# Editing a nanobody against a Mut7-C protein

The target was a ubiquitin Mut7-C domain-containing protein from Pseudomonadota.

Target sequence: MRITFKLFATLTDYLPADARRSNQLSLEVSPDAPISQIIEPFGLPPKLVHLVLVNGKYVEPDKRMSTTLSEGDVLAIWPPIAGG

Starting nanobody, numbered sequentially: QVQLVESGGGLVQAGGSLRLSCAASGRTSSIKNVGWFRQAPGKEREIVGAISLSSDVIYYADSVRGRVTISRDYAQNTVYLQMNSLKPEDTAVYYCAAASWNNLVLFNYRDPYIYWGQGTQVTVSS

Here is the predicted structure of the unmutated complex.
């Protein structure tokens, strides 16, 4: 199953160089993998994983361990943005 | 502690296919990710793709997206790179590498790939 994984703001430092300008990665994931399992291999600092969106829709922290994705979904992560 | 051996390289005509293998031995329980890298003459080494061994999340670099597939044989501790529609610009030495901690593709941070194979030459003729 293919998804697009996007990292925003300071999280773009965690992308490989050829993906940093587009801020996205093409991933292949298991249809049974929850969001937490999909993002875990990237080693993101937990304090920077503030907003998690699937196709623009917010996923609450307590649901990230059980929410799975569908083919072509966009998983996006935003860090906290100071001053709002 | 971990040994990686690549195989399957060789000479192939443009448009052809090759399957590379990365066999791991030693303390393989410590491996978190396996990455495929390549280095063409006079160029920096670049990632082709990587697989998480715990979650089977697979990353593909944009330069090869749609032309390569990474898979693994769990029973044989082997990771494969299937390359199709090969182009002369794919000519390079291909390496597999293993990471001992969670960092699938983050090279602007501490590079997690500390175990490297010897490399296998892939040559794509026009």
């Amino acid at each position: 199953m293919r998804i697009t994984f996007k990292l925003f703001a300071t999280l773009t430092d965690y992308l490989p160089a050829d993906a940093r300008r587009s801020n996205q990665l093409s991933l292949e994931v298991s249809p049974d993998a929850p969001i937490s399992q999909i993002i875990e291999p990237f080693g993101l600092p937990p304090k920077l994983v503030h907003l998690v969106l699937v196709n623009g829709k917010y996923v609450e922290p307590d649901k990230r361990m059980s929410t799975t994705l569908s083919e072509g979904d966009v998983l996006a992560i935003w860090p906290p943005i100071a001053g709002g | 502690q971990v040994q990686l051996v690549e195989s399957g390289g060789g000479l192939v005509q443009a448009g052809g296919s090759l399957r590379l293998s990365c066999a791991a031995s030693g303390r393989t329980s410590s491996i978190k990710n396996v990455g495929w890298f390549r280095q063409a003459p006079g160029k920096e080494r670049e990632i082709v793709g990587a697989i998480s061994l715990s979650s089977d999340v697979i990353y593909y670099a944009d330069s090869v997206r749609g032309r390569v597939t990474i898979s693994r044989d769990y029973a044989q501790n082997t990771v494969y790179l299937q390359m199709n529609s090969l182009k002369p610009e794919d000519t390079a030495v291909y390496y597999c590498a293993a990471a001992s901690w969670n960092n699938l593709v983050l090279f602007n941070y501490r590079d997690p790939y500390i175990y490297w194979g010897q490399g296998t030459q892939v040559t794509v003729s026009s």

All structures and binding changes here were predicted by a computational model, not measured.

## CDR2 and CDR3 around target Pro41

The first candidate carried Ser55Ile in CDR2, where the serine rested against target Gln37. The predicted verdict was an impaired binder. Isoleucine added contact with target Pro41, but binder Asn102 and Asn103 lost their hydrogen bonds to target Glu40 and Pro41, suggesting that its bulk displaced CDR3.

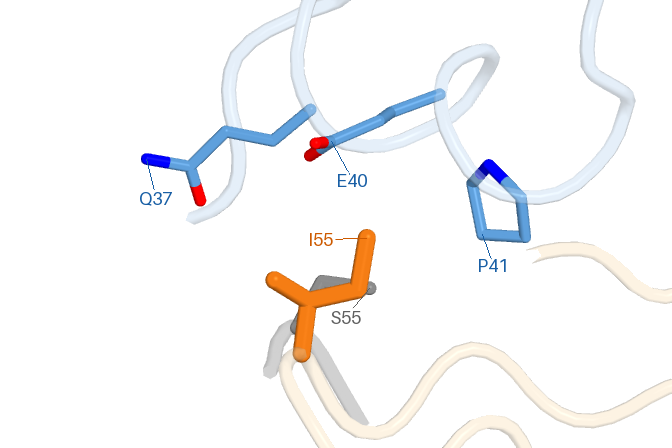
Ser55Ile, with the old side chain gray, the new one orange, and target Gln37, Glu40 and Pro41 blue. Dashes in these pictures mark polar contacts in a single prediction; the text counts only contacts that most of the models share.

Asn102Pro and Leu106Ala came together in CDR3. The asparagine had hydrogen-bonded to target Glu40 and touched Pro41, while the leucine lay against target Tyr14, Leu15 and Phe42. The pair seemed to leave predicted affinity about where it was. Both replacements only grazed the target, so the old contacts may have been dispensable, or offset by binder Phe107 reaching target Tyr14.

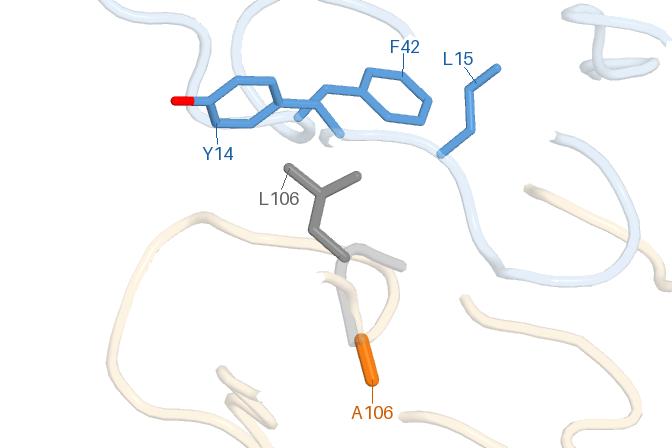
Leu106Ala beside target Tyr14, Leu15 and Phe42.

Tyr59Lys replaced a ring lying on target Leu25 and Leu27, and Asn102Ile removed the amide bonded to target Glu40. Engineered into the baseline, they greatly loosened predicted binding. No reliable pose emerged, though a charge would plausibly sit badly against those leucines.

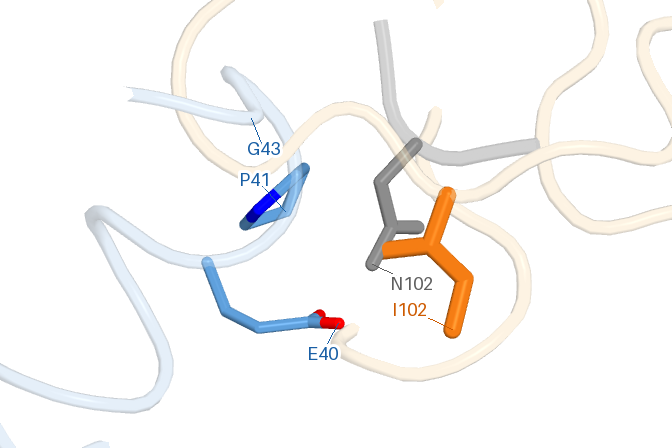
Asn102Ile overlaid on the baseline pose, with target Glu40, Pro41 and Gly43.

Ile58Tyr changed a residue that leaned on target Glu28 and paired with its backbone, while Asn102Val again replaced target Glu40's partner. The model's verdict was a weaker binder. The backbone pairing survived, but the packing on Glu28 went, as did binder Tyr60's hydrogen bond to it. Val102 found no lasting contact, so either edit could have been responsible.

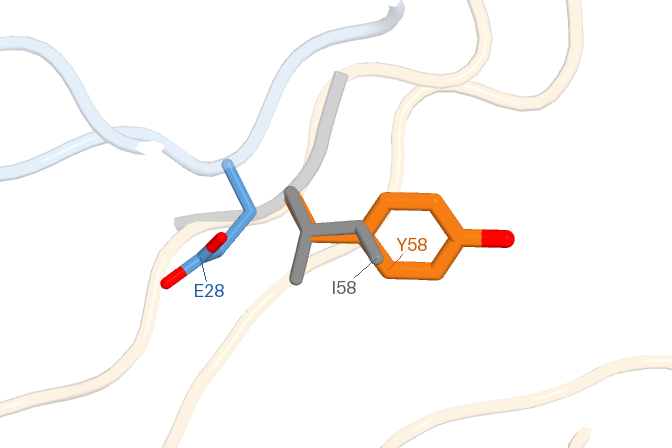
Ile58Tyr beside target Glu28.

Ser52Asp altered a serine nestled against target Pro41. It appeared to leave computed affinity far lower. The complex could not be placed with confidence; repulsion from nearby target Glu40 was one possible cause.

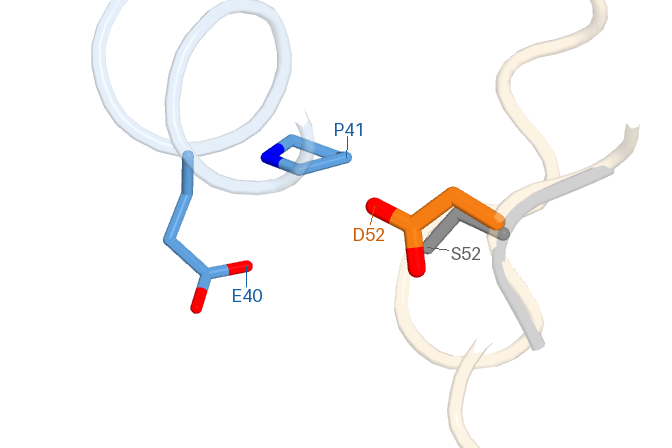
Ser52Asp overlaid on the baseline pose, with target Glu40 and Pro41.

Ser55Gly removed the side chain touching target Gln37. Built into the baseline, it sharply weakened modelled binding and left the pose uncertain. Glycine may have made CDR2 too flexible, whereas isoleucine had perhaps been too large.

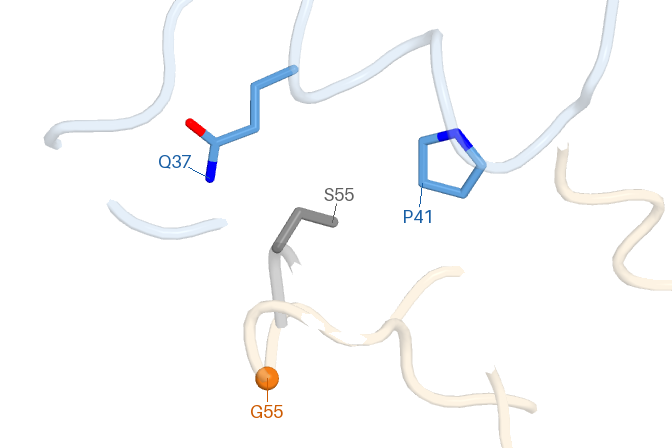
Ser55Gly overlaid on the baseline pose, with target Gln37 and Pro41.

Asn102Gly stripped away the side chain that met target Glu40 and Pro41. The predicted verdict was an improved binder, which became the baseline. Glycine only brushed Pro41, but binder Lys32 formed a salt bridge with Glu40, and binder Asn103 traded its backbone bond with Pro41 for hydrogen bonds to the backbones of target Tyr14 and Phe42. Glycine's freedom probably let the loop resettle.

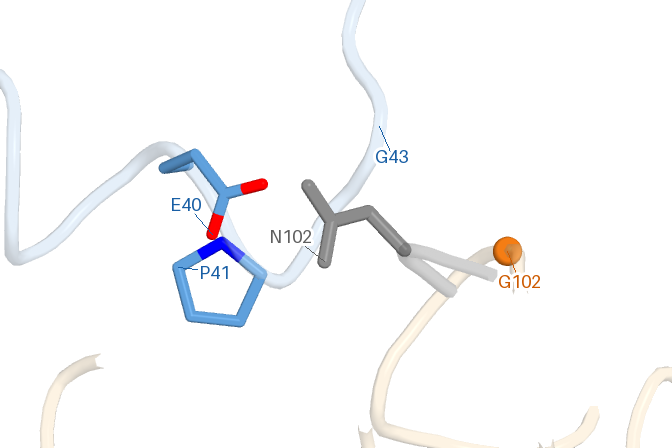
Asn102Gly beside target Glu40, Pro41 and Gly43.

## The CDR2 strand and turn

Ile58Asn put a polar amide where isoleucine ran alongside target Glu28. Predicted affinity came out much lower, with no dependable pose to inspect. Isoleucine branches close to the backbone and favors an extended strand, which might explain why neither asparagine nor tyrosine appeared in a successful candidate.

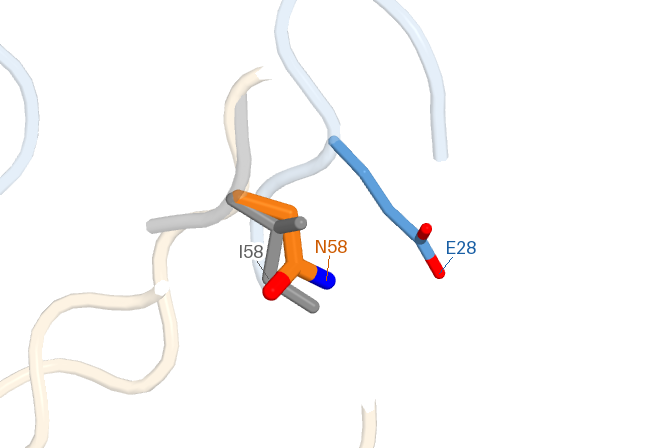
Ile58Asn overlaid on the baseline pose, with target Glu28.

Ser52Ile and Ser55Leu enlarged the serines touching target Pro41 and Gln37, respectively. Added to the baseline, they loosened predicted binding. Ile52 kept its contact and Leu55 spread across target Gln37, Glu40 and Pro41, but the backbone hydrogen bond to Gln37 vanished. Binder Lys32 lost its salt bridge and binder Val57 left target Leu27 and Ile38, as though the larger residues propped CDR2 away.

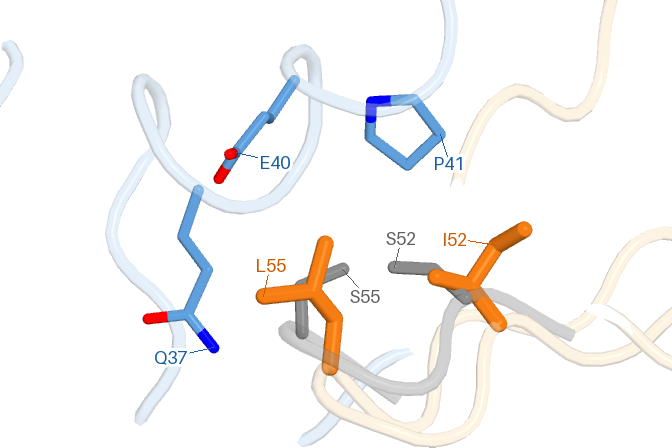
Ser52Ile and Ser55Leu beside target Gln37, Glu40 and Pro41.

## CDR3 and the surface around target Phe42

Pro112Ala changed a CDR3 residue with no persistent target contact. The computed verdict was a severely impaired binder, without a trustworthy pose. Contacts did not explain this; the rigid proline may have supported the loop's shape.

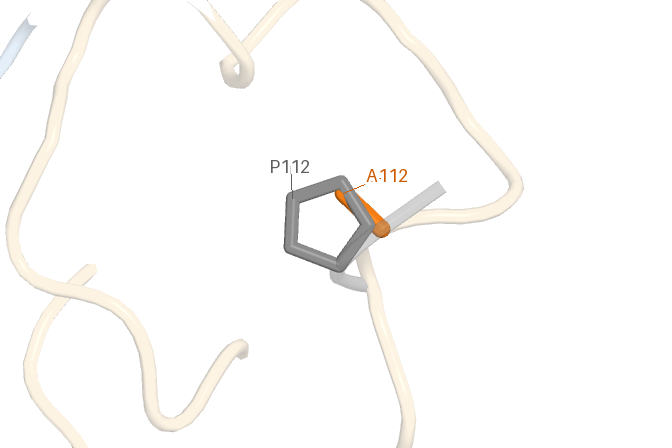
Pro112Ala overlaid on the baseline pose, with no target residue close enough to draw.

Leu104Met changed a residue that sat on target Pro41 and bonded to its backbone. It seemed to leave modelled affinity essentially unchanged, and the baseline stayed. Methionine kept those contacts and reached target Phe42, while binder Ser54 gained a hydrogen bond to target Glu40. Either hydrophobic chain apparently fitted.

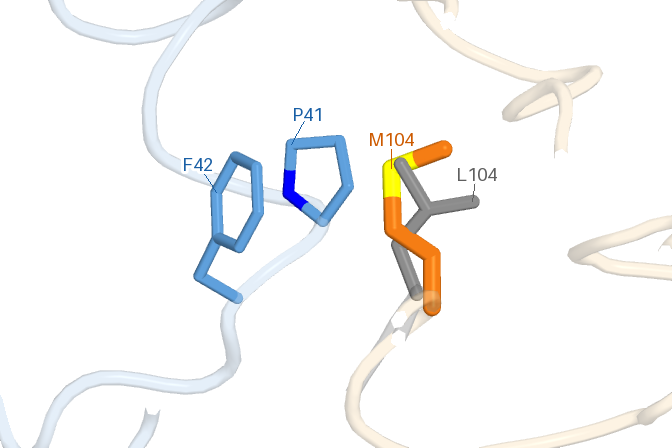
Leu104Met beside target Pro41 and Phe42.

Asn103Leu replaced the residue hydrogen-bonded to the backbones of target Tyr14 and Phe42. Introduced into the baseline, it greatly weakened predicted binding. Leucine lay against target Pro41 instead, and binder Lys32's salt bridge disappeared. A side chain unable to hydrogen-bond probably could not hold this loop arrangement.

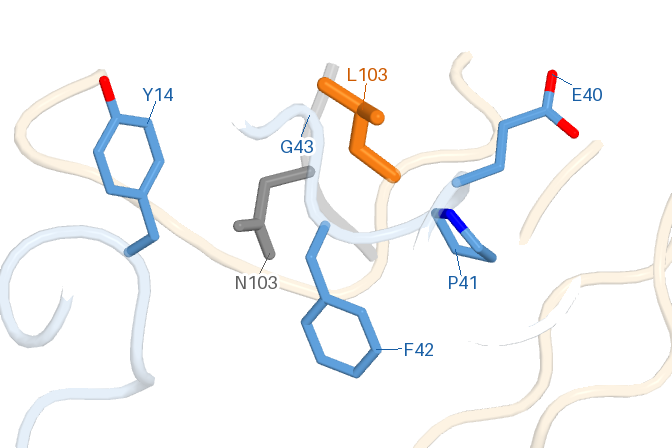
Asn103Leu among target Tyr14, Glu40, Pro41 and Phe42.

Tyr59Phe removed the hydroxyl from the ring on target Leu25 and Leu27, while Leu106Ile reshaped a residue that now only skimmed target Pro16. The predicted verdict was a much poorer binder. Phe59 touched target Pro16 and Leu25 but not Leu27, Ile106 remained peripheral, and binder Lys32's salt bridge was lost. The shifted packing may have mattered, though neither edit was tested alone.

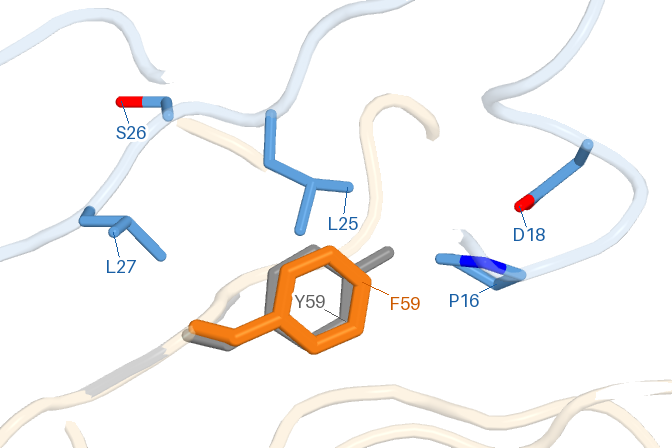
Tyr59Phe beside target Pro16, Asp18, Leu25 and Leu27.

Leu104Tyr and Phe107Asp changed the residues resting on target Pro41 and Pro16, respectively. Together they appeared to leave computed affinity far lower. Tyr104 met target Phe42 but gave up the backbone bond to Pro41, and Asp107 made no stable contact. Losing hold of either proline could have been costly.

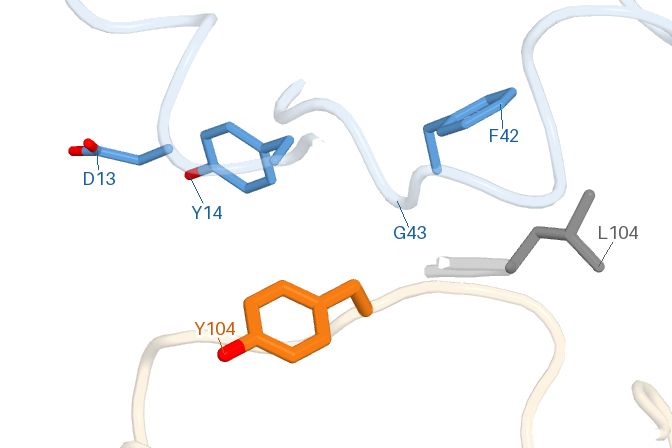
Leu104Tyr near target Tyr14, Phe42 and Gly43, with the old binder overlaid on the new pose.

Tyr59Ile and Leu104Met replaced the ring on target Leu25 and Leu27 and the leucine on target Pro41. Engineered into the baseline, they tightened predicted binding, and both were carried forward. Ile59 kept the target leucines and added target Phe42, while Met104 held Pro41. Binder Ser54 bonded to target Glu40 as binder Lys32 let go. Since Leu104Met alone had changed little, the gain probably came from isoleucine fitting this hydrophobic patch, perhaps with methionine's help.

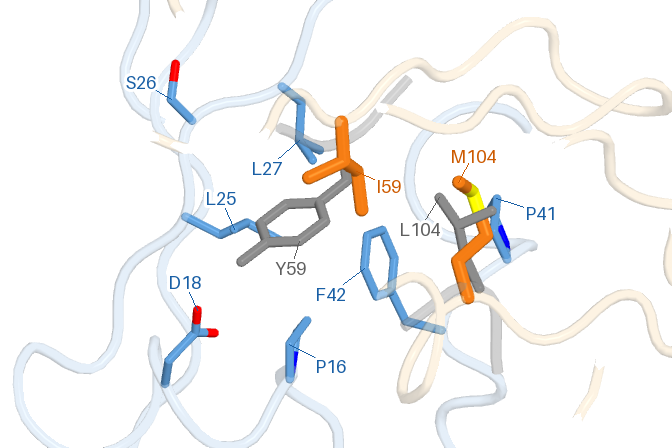
Tyr59Ile and Leu104Met with target Leu25, Leu27, Pro41 and Phe42.

## The rim and center of the interface

Trp101Gln replaced a residue with no consistent target contact, and Tyr109Arg one that just grazed target Ala17. The model's verdict was a stronger binder, and it became the baseline. Neither new residue engaged the target steadily, although binder Val105 gained contact with target Phe42. The contacts explained little, hinting at an indirect effect on CDR3.

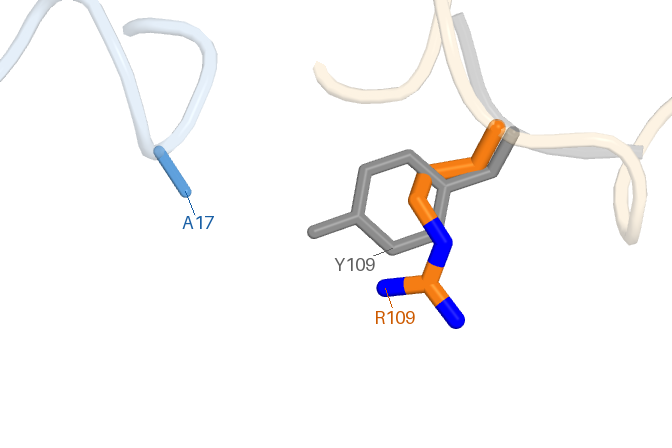
Tyr109Arg near target Ala17.

Gly102Tyr and Val105Trp put large rings where glycine had brushed target Pro41 and valine had nestled against target Tyr14 and Phe42. Predicted affinity ended up far lower. The pose shifted, Tyr102 made only glancing contact, Trp105 found no settled partner, and binder Phe107 left target Pro16. The loop probably lacked room for so much bulk.

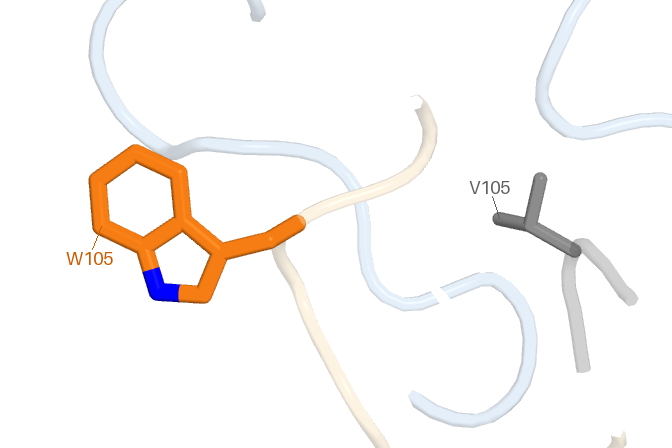
Val105Trp, with the old binder overlaid on the new pose and no target residue close enough to draw.

Ser55Leu and Ile58His changed the residues making backbone hydrogen bonds with target Gln37 and Glu28. Placed in the baseline, they drastically loosened modelled binding. No credible pose was available to explain why, although the result echoed earlier candidates at both positions.

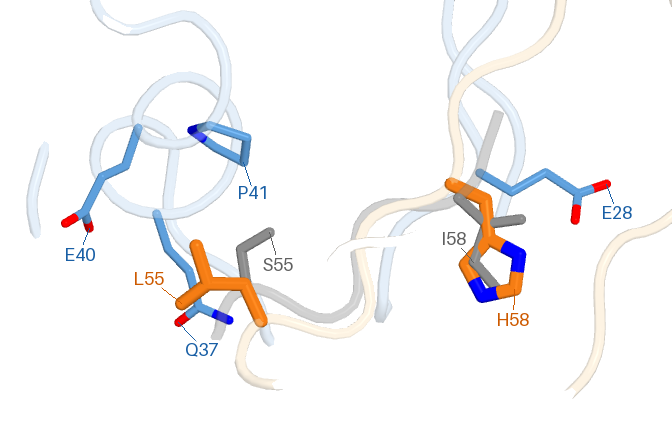
Ser55Leu and Ile58His overlaid on the baseline pose, with target Glu28, Gln37, Glu40 and Pro41.

## What this target wants

The best design combined Tyr59Ile, Trp101Gln, Asn102Gly, Leu104Met and Tyr109Arg. It was predicted to bind far better than the starting nanobody, with a confidently modelled interface.

Final sequence: QVQLVESGGGLVQAGGSLRLSCAASGRTSSIKNVGWFRQAPGKEREIVGAISLSSDVIIYADSVRGRVTISRDYAQNTVYLQMNSLKPEDTAVYYCAAASQGNMVLFNRRDPYIYWGQGTQVTVSS

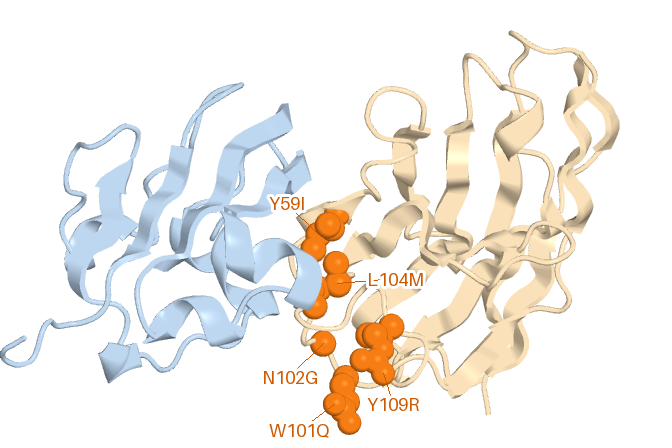
The final complex, with the target pale blue, the binder pale orange and the changed side chains as orange spheres.

The predictions favor moderately sized hydrophobic side chains over the target's nonpolar surface: binder Val57 on target Leu27, Ile38 and Pro41, and binder Ile59 on target Leu25, Leu27 and Phe42. In CDR3, they favor methionine or leucine at 104 on target Pro41, valine at 105 against target Tyr14 and Phe42, and phenylalanine at 107 on target Pro16.

Backbone fit appears to matter too. The model prefers binder Ile58 paired with target Glu28, small serines at binder positions 52 and 55, flexible glycine at 102 and proline at 112. It also favors keeping binder Asn103 and, as a pair, the polar Gln101 and Arg109.

The predictions argue against a negative charge at binder position 52, bulk or glycine at 55, asparagine at 58 and leucine at 103. Lysine or phenylalanine at 59, aspartate at 107 and large rings at 102, 104 or 105 also look risky, though each appeared only alongside another edit.